The target was a SUKH-3 immunity protein from Actinomycetes, possibly a single domain of it. Its binding site combined alanine-rich helical surface with loops bearing proline, aromatic and acidic residues.

Target sequence: MDRYELRAALLAAGVSPDAFQLADAHEYQPVPPDFWFLRPGDGGWEIGPYERGRYRRWRWYATEAEATAALFHILAEHPAP

Starting antibody Fv: VH: QVQLQESGPGLVKPSETLSLTCTVSGFSIRSIVVHWVRQAPGKGLEWLGVIEYQGYAVYNTPFTSRLTISVDTSKNQFSLKLSSVTAADTAVYYCARGERGSFSHWGQGTLVTVSS VL: EIVLTQSPDFQSVTPKEKVTITCRASQSVSNNLHWYQQKPDQSPKLLIKHTSELVSGIPSRFSGSGSGTDFTLTINSLEAEDAATYYCQQLNGALWTFGQGTKLEIK

Predicted complex (target, then binder):
């Protein structure tokens, strides 16, 4: 699954478009106060929370497919209210 | 508190475009996603597609060539257009809020009849 | 695409009896299977989400169970107001599908 497929899957799952940012596929401005990000970094892909102006790497993956699967699990299978 | 209400013409001629709106109230449209679902008389539910407030939409495969879903954020409205309609498109049309993989809130539905 | 097949299509039922409705998925849907009630001339109403989570305000006589491909909605002591059509629904990727529906009528 790539970032564009993840965007469609998150939308269909009812995840707010303000809850996430996906490099190139879903980049909303101005940035919401809190969201999860997925972006390239260190030759792979990182996911993590953005909270009150700070990006924090939660995990890093060698492939986009691994990163997108992990983020889908966080947002769609265990969403906060 | 969240309410969705469908509106539009109840009668549409074959080959023309069916056009509906869904007005959202009691909640910010930035925080929800809106689905369209229809139900032919005496039949089951059929998912049409989903949209979010930035205008990104996903359509059910059979409808990708005929269906357009859009949003007007200034009016808190989502719209549906289905082109080249036939009698098979006669249905009650619902808009619904999607949440965590299910439909938490539904509009009352509006019947659209396709007839000469 | 995942097809949901409900059983039975129709059932005539007696108040206070236990009623069981099944939903079978053509592929595993994990626990992402939800149940709706629709009374005549009304919108569908969410009863149970994620297989077994009873929605707030829904009577405790409703329950859901199952996993993977086989799911069940149970009404433990049917009331007359439970006469309705019941739908299962799943989400796989970006595609939502419904079962064909099960209509319950009072004898």
């Amino acid at each position: 699954m790539d970032r564009y497929e993840l965007r469609a899957a998150l939308l269909a799952a009812g995840v707010s478009p303000d809850a996430f940012q996906l490099a190139d596929a879903h980049e909303y401005q101005p940035v919401p106060p809190d969201f999860w990000f997925l972006r390239p970094g260190d030759g792979g892909w990182e996911i993590g929370p953005y909270e009150r102006g700070r990006y924090r790497r939660w995990r890093w993956y060698a492939t986009e497919a691994e990163a997108t699967a992990a983020l889908f699990h966080i947002l769609a299978e265990h969403p906060a209210p | 508190q969240v309410q969705l209400q469908e509106s539009g013409p109840g009668l549409v001629k074959p080959s023309e475009t069916l056009s509906l709106t869904c007005t959202v109230s009691g909640f910010s449209i930035r925080s929800i996603v809106v689905h369209w679902v229809r139900q032919a008389p005496g039949k089951g539910l059929e998912w049409l597609g989903v949209i979010e407030y930035q205008g990104y939409a996903v359509y059910n495969t059979p409808f990708t060539s005929r269906l357009t879903i859009s949003v007007d954020t200034s009016k808190n409205q989502f719209s549906l257009k289905l082109s080249s309609v036939t009698a098979a498109d006669t249905a009650v049309y619902y808009c619904a809020r999607g949440e965590r993989g299910s439909f938490s809130h539904w509009g009352q539905g509006t019947l659209v009849t396709v007839s000469s | 695409e995942i097809v949901l097949t409900q059983s039975p299509d129709f059932q005539s039922v007696t108040p206070k009896e236990k009623v069981t409705i099944t939903c079978r998925a053509s592929q595993s849907v994990s626990n992402n299977l939800h149940w709706y009630q629709q009374k005549p001339d009304q919108s569908p109403k969410l009863l149970i989400k994620h297989t077994s989570e009873l929605v707030s305000g829904i009577p405790s006589r409703f329950s859901g169970s199952g996993s993977g491909t086989d799911f069940t909605l149970t009404i433990n002591s049917l009331e007359a107001e439970d006469a309705a059509t019941y739908y299962c629904q799943q989400l796989n990727g970006a595609l939502w599908t419904f079962g064909q529906g099960t209509k319950l009528e009072i004898k």

All structures, and every gain or loss of binding, were computed rather than measured. Numbering ran sequentially along each chain. Binder residues are marked VH or VL, and unmarked residues belong to the target. Each design was built on and compared with the best so far, called the template.

Once VH valine 33 was changed to alanine, the predicted interaction weakened. The valine had rested against Leu11 and Gly14, and the variant had no reliable pose. Alanine was probably too small to cover this nonpolar patch.

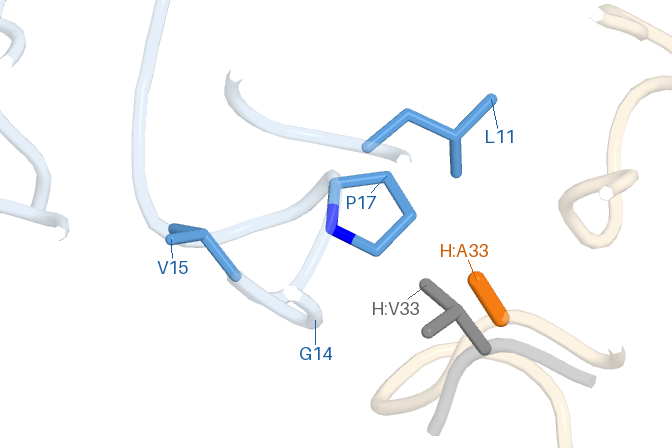
VH valine 33 to alanine beside Leu11 and Gly14, with the old side chain gray, the new one orange and target residues blue. Only one of the repeated predictions is pictured each time, with dashes for its possible hydrogen bonds; the text goes by what most predictions agree on, which may be fewer bonds.

Changing VH valine 33 to tyrosine, tyrosine 53 to aspartate and glycine 98 to tyrosine made predicted binding far worse, with no dependable placement. VH Tyr53 had packed against Pro17, Asp18 and Tyr28 and hydrogen-bonded to Asp18. Aspartate may have repelled Asp18, while the new rings may have crowded Gly14.

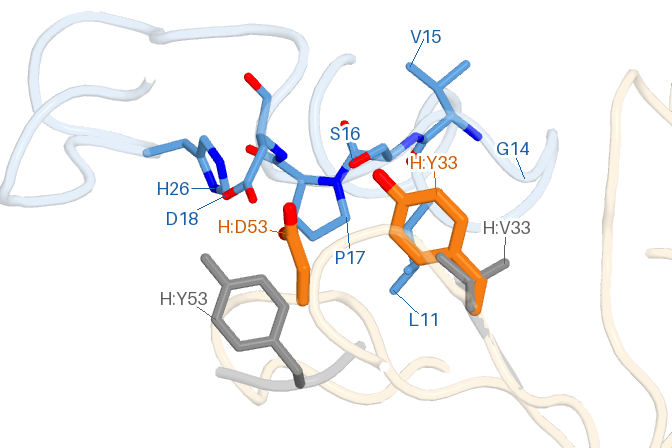
VH valine 33 to tyrosine and tyrosine 53 to aspartate, overlaid on the template pose near Gly14 and Asp18.

VH serine 31 to arginine with tyrosine 53 to histidine rendered the modelled binder far less potent. The serine had only grazed Ser16, whereas the tyrosine had engaged Asp18 and its neighbors. Without a settled pose, neither replacement could be assessed.

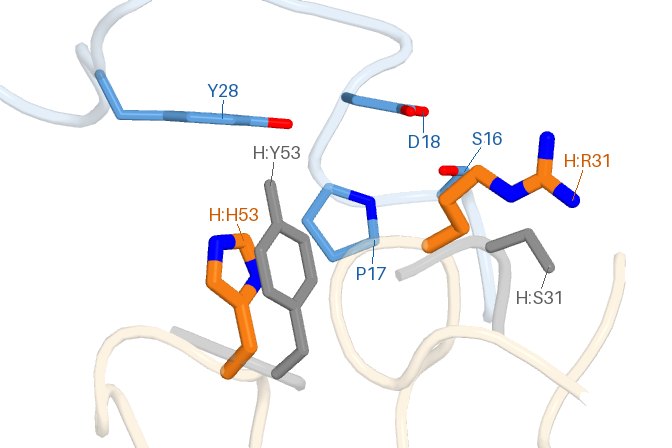
VH serine 31 to arginine and tyrosine 53 to histidine near Ser16, Asp18 and Tyr28.

With VH glutamine 54 to valine, VH glycine 101 to threonine and VL tryptophan 96 to tyrosine, the computed interaction weakened. The original residues had contacted Tyr28, Ala13 and Ala12, respectively. The new pose was uncertain, but branched threonine may have disturbed the glycine's backbone hydrogen bond to Ala13.

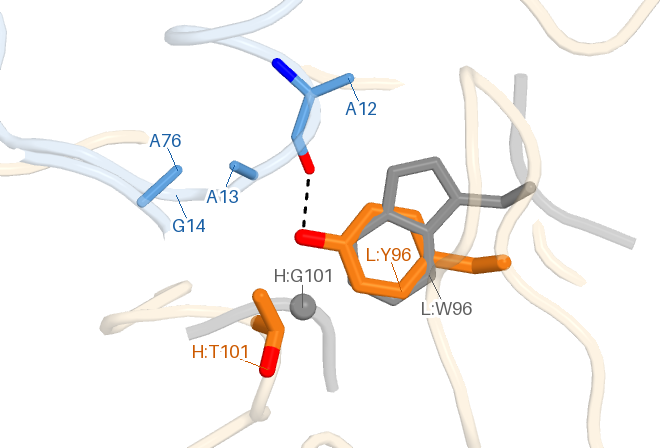
VL tryptophan 96 to tyrosine and VH glycine 101 to threonine near Ala12 and Ala13.

Changing VH serine 31 to glutamine, VH valine 50 to tryptophan and VL leucine 91 to phenylalanine made predicted binding much poorer and left the pose unresolved. The valine had met Leu11, and the leucine Ala12 and Ala13. Larger rings perhaps lacked room against this helix.

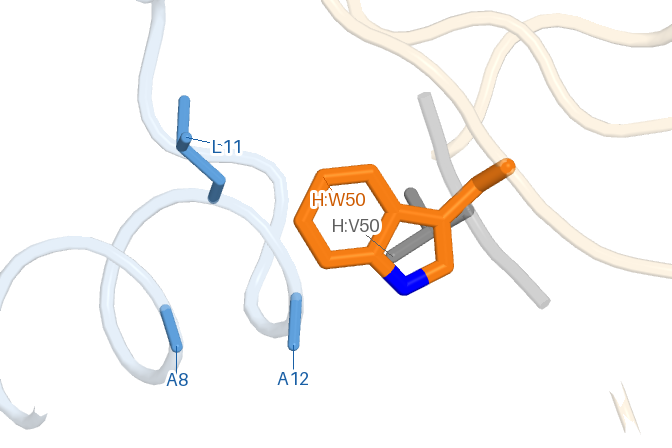
VH valine 50 to tryptophan near Ala8, Leu11 and Ala12.

VH tyrosine 56 to phenylalanine with arginine 100 to tyrosine lowered the expected potency. VH Tyr56 had lain against Arg7, Ala8 and Leu11, and VH Arg100 had shared a backbone hydrogen bond with Ala13. No trustworthy pose showed whether the lost hydroxyl or the replaced arginine mattered.

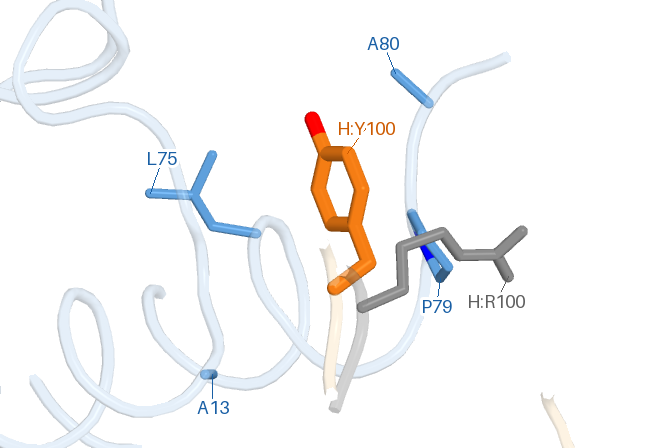
VH arginine 100 to tyrosine near Ala13, Leu75 and Pro79.

Once VH tyrosine 53 alone was changed to histidine, the predicted interaction weakened sharply, and placement became uncertain. The shorter histidine probably could not reproduce both the packing against Pro17 and Tyr28 and the hydrogen bond to Asp18. This change could by itself account for the earlier loss alongside VH Arg31.

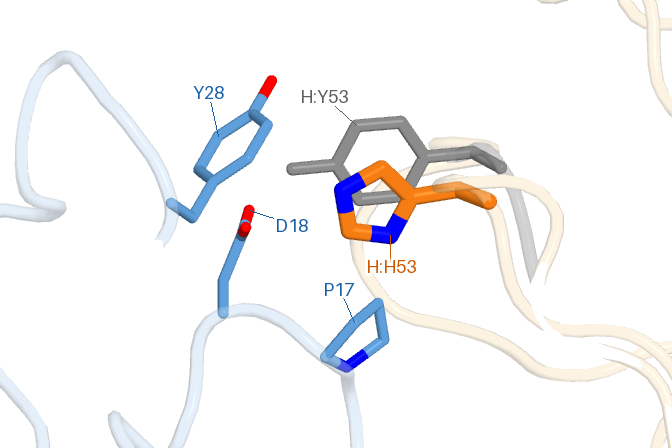
VH tyrosine 53 to histidine, overlaid on the template pose near Pro17, Asp18 and Tyr28.

Changing VH glutamate 52 to proline, VH tyrosine 53 to glutamine and VL glycine 93 to isoleucine made computed binding far worse, with no credible pose. The glutamate had contacted Leu11 and Pro17, and the glycine had skimmed Ala9 and Ala12. Losing the tyrosine may have sufficed, though proline could also have distorted CDR-H2.

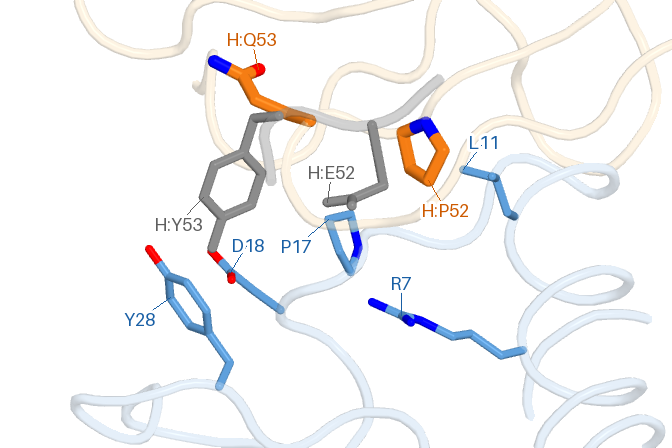
VH glutamate 52 to proline and tyrosine 53 to glutamine, overlaid on the template pose near Leu11, Pro17 and Asp18.

VL asparagine 32 to proline rendered the modelled binder more potent, and this design became the template. Neither residue touched the target consistently, so the contacts did not explain the gain. Proline may have stiffened CDR-L1.

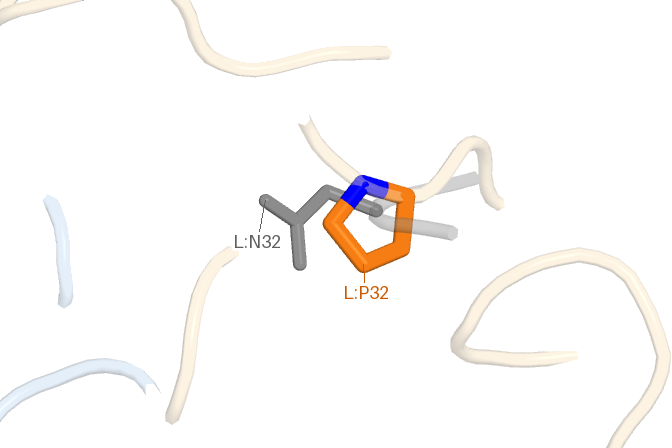
VL asparagine 32 to proline, with no target residue close enough to draw.

Once VH glutamate 52 to aspartate, glutamine 54 to glutamate and glycine 98 to valine were introduced, the predicted interaction strengthened greatly, and all were carried forward. VH Asp52 kept the packing on Leu11, Pro17 and Tyr28 and the hydrogen bond to Tyr28, and VH Glu54 stayed against that ring. Where glycine had only brushed Gly14, VH Val98 packed against Ala13 and Gly14, plausibly filling a gap. Elsewhere, VH Arg30 gained a hydrogen bond to the Pro30 backbone and VH Val33 reached Pro17, while VL Trp96 lost its contacts with Ala12. No single change could be credited.

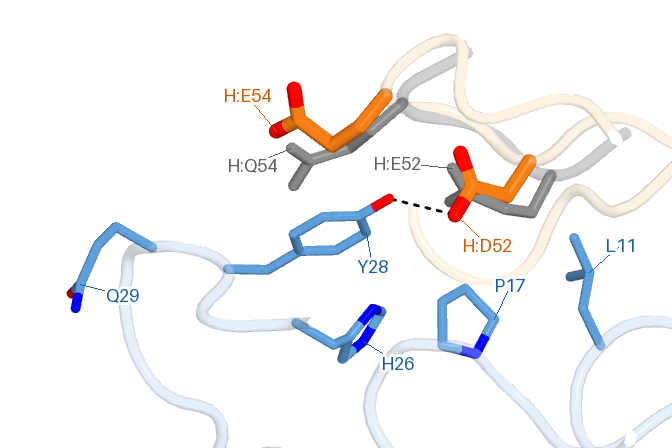
VH glutamate 52 to aspartate and glutamine 54 to glutamate near Leu11, Pro17 and Tyr28.

Changing VH arginine 30 to threonine, aspartate 52 to histidine and tyrosine 56 to histidine made predicted binding far worse. These positions had supplied a salt bridge to Asp18, a hydrogen bond to Tyr28 and packing against Arg7 and Leu11, respectively. No firm pose emerged, and disruption of any of these could have contributed.

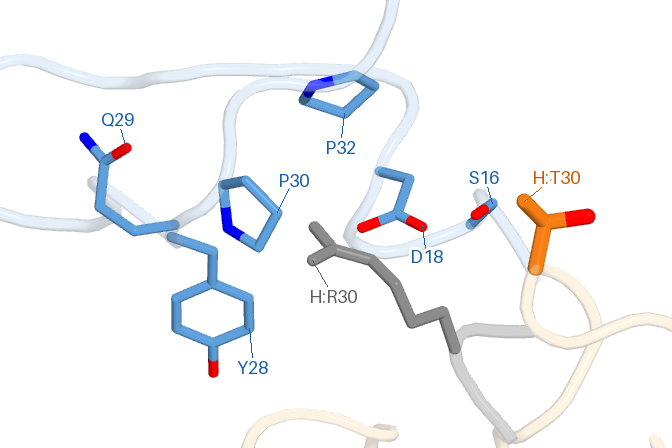
VH arginine 30 to threonine, overlaid on the template pose near Asp18 and Pro30.

VH arginine 100 to tyrosine with VL alanine 94 to threonine raised the expected potency, giving a new template. The tyrosine retained the backbone bond to Ala13 and lay against Ala76, Glu77 and His78, replacing arginine's contacts with Pro79 and the His78 backbone. VL Thr94 still met Ala8, and VL His50 now reached His78. Either change may have improved the fit.

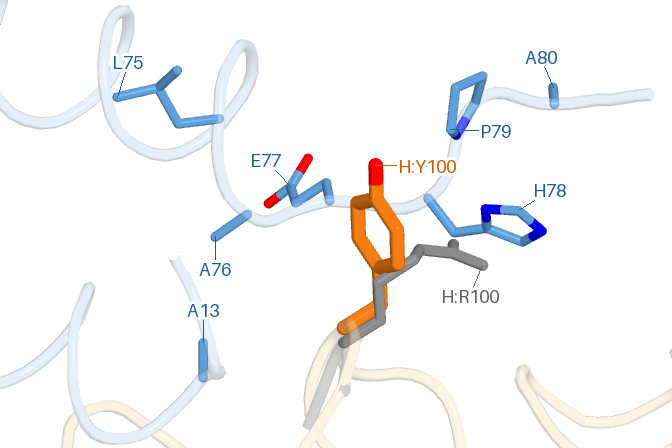
VH arginine 100 to tyrosine near Ala13, Ala76, Glu77 and His78.

With VH tyrosine 53 to histidine, tyrosine 56 to phenylalanine and valine 98 to isoleucine, the computed interaction weakened greatly, and the pose was indeterminate. Histidine had already proved costly beside Asp18, so any effects of phenylalanine near Arg7 or isoleucine near Gly14 could not be separated.

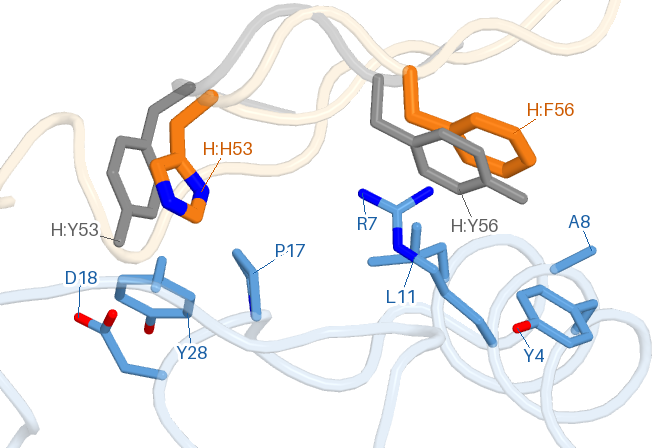
VH tyrosine 56 to phenylalanine and tyrosine 53 to histidine near Arg7, Leu11 and Asp18.

Changing VH arginine 30 to asparagine, histidine 35 to methionine and tyrosine 53 to isoleucine made predicted binding much worse. Asparagine lost the hold on Asp18 and Pro30, methionine lost the packing on Ala12, and isoleucine scarcely reached Pro17. VH Asp52 left Tyr28 and, with VH Glu54, formed salt bridges to Arg7, which apparently did not compensate.

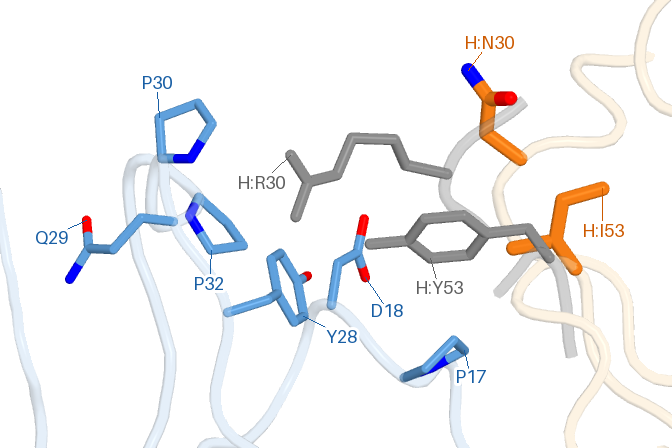
VH arginine 30 to asparagine and tyrosine 53 to isoleucine near Pro17, Asp18 and Pro30.

Reverting VH glutamate 54 to glutamine and tyrosine 100 to arginine left the modelled binder about equally potent, and the template was kept. Glutamine still met Tyr28, and arginine preserved the Ala13 backbone bond while returning to Pro79. Unless the reversions offset each other, the earlier gains probably owed more to the accompanying changes.

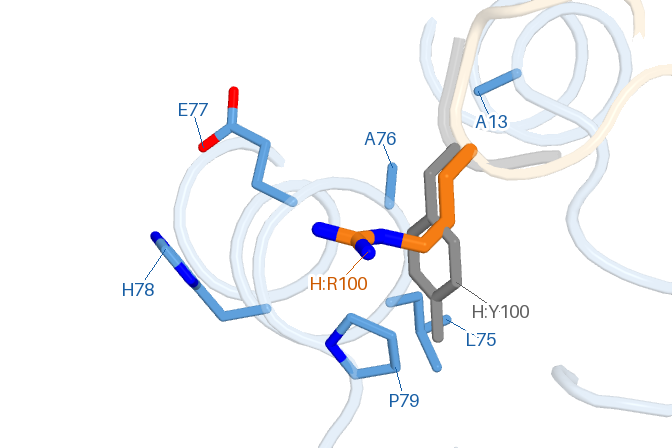
VH tyrosine 100 to arginine near Ala13, His78 and Pro79.

Once VH arginine 30 was changed to tyrosine, the predicted interaction weakened severely, and no reliable pose remained. A neutral ring could not replace the salt bridge to Asp18, which likely explained the loss.

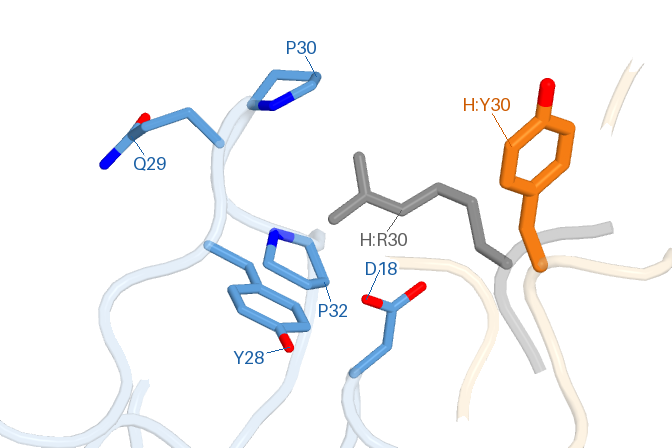
VH arginine 30 to tyrosine, overlaid on the template pose near Asp18 and Pro30.

Changing VH arginine 30 to aspartate made computed binding far worse. Aspartate made no lasting target contact, perhaps because Asp18 repelled it. The pose shifted, drawing VH Val33 and VH Asp52 off Pro17, while VH Asp52 and VH Glu54 again paired with Arg7.

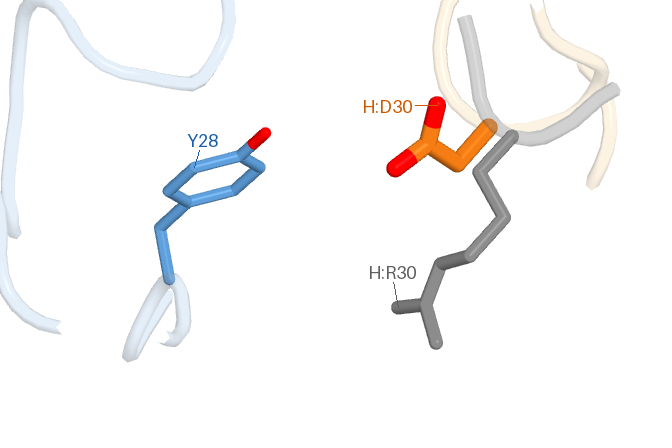
VH arginine 30 to aspartate near Tyr28, with the template overlaid on the new pose.

The best design carried VH Asp52, Glu54, Val98 and Tyr100 together with VL Pro32 and Thr94. It was predicted to bind far better than the starting Fv, and its interface was modelled with confidence.

Final design: VH: QVQLQESGPGLVKPSETLSLTCTVSGFSIRSIVVHWVRQAPGKGLEWLGVIDYEGYAVYNTPFTSRLTISVDTSKNQFSLKLSSVTAADTAVYYCARVEYGSFSHWGQGTLVTVSS VL: EIVLTQSPDFQSVTPKEKVTITCRASQSVSNPLHWYQQKPDQSPKLLIKHTSELVSGIPSRFSGSGSGTDFTLTINSLEAEDAATYYCQQLNGTLWTFGQGTKLEIK

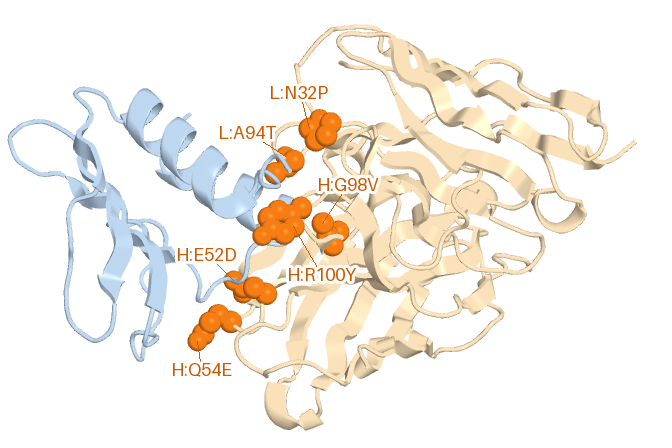
The final complex, with the target pale blue, the binder pale orange and side chains differing from the start as orange spheres.

Overall, the predictions favored a binder that held Asp18 with both a long, positive side chain, VH Arg30, and a hydrogen-bonding ring, VH Tyr53, which also covered Pro17 and Tyr28. Around these, they favored valine at VH 33 and, as a group, the changes that placed a short hydrogen-bonding aspartate at VH 52 by Tyr28 and a compact valine at VH 98 over Ala13 and Gly14. VH Tyr56 and VL Leu91 covered the helix, and the backbones of VH 100 and VH 101 bonded to Ala13. Proline was preferred at VL 32 and possibly threonine at VL 94, while VH 54 appeared to accept glutamine or glutamate, and VH 100 arginine or tyrosine. The predictions argued against replacing VH Arg30 or VH Tyr53, against shrinking VH Val33 and, less certainly, against putting bulky rings at VH 33, VH 50, VH 98 or VL 91.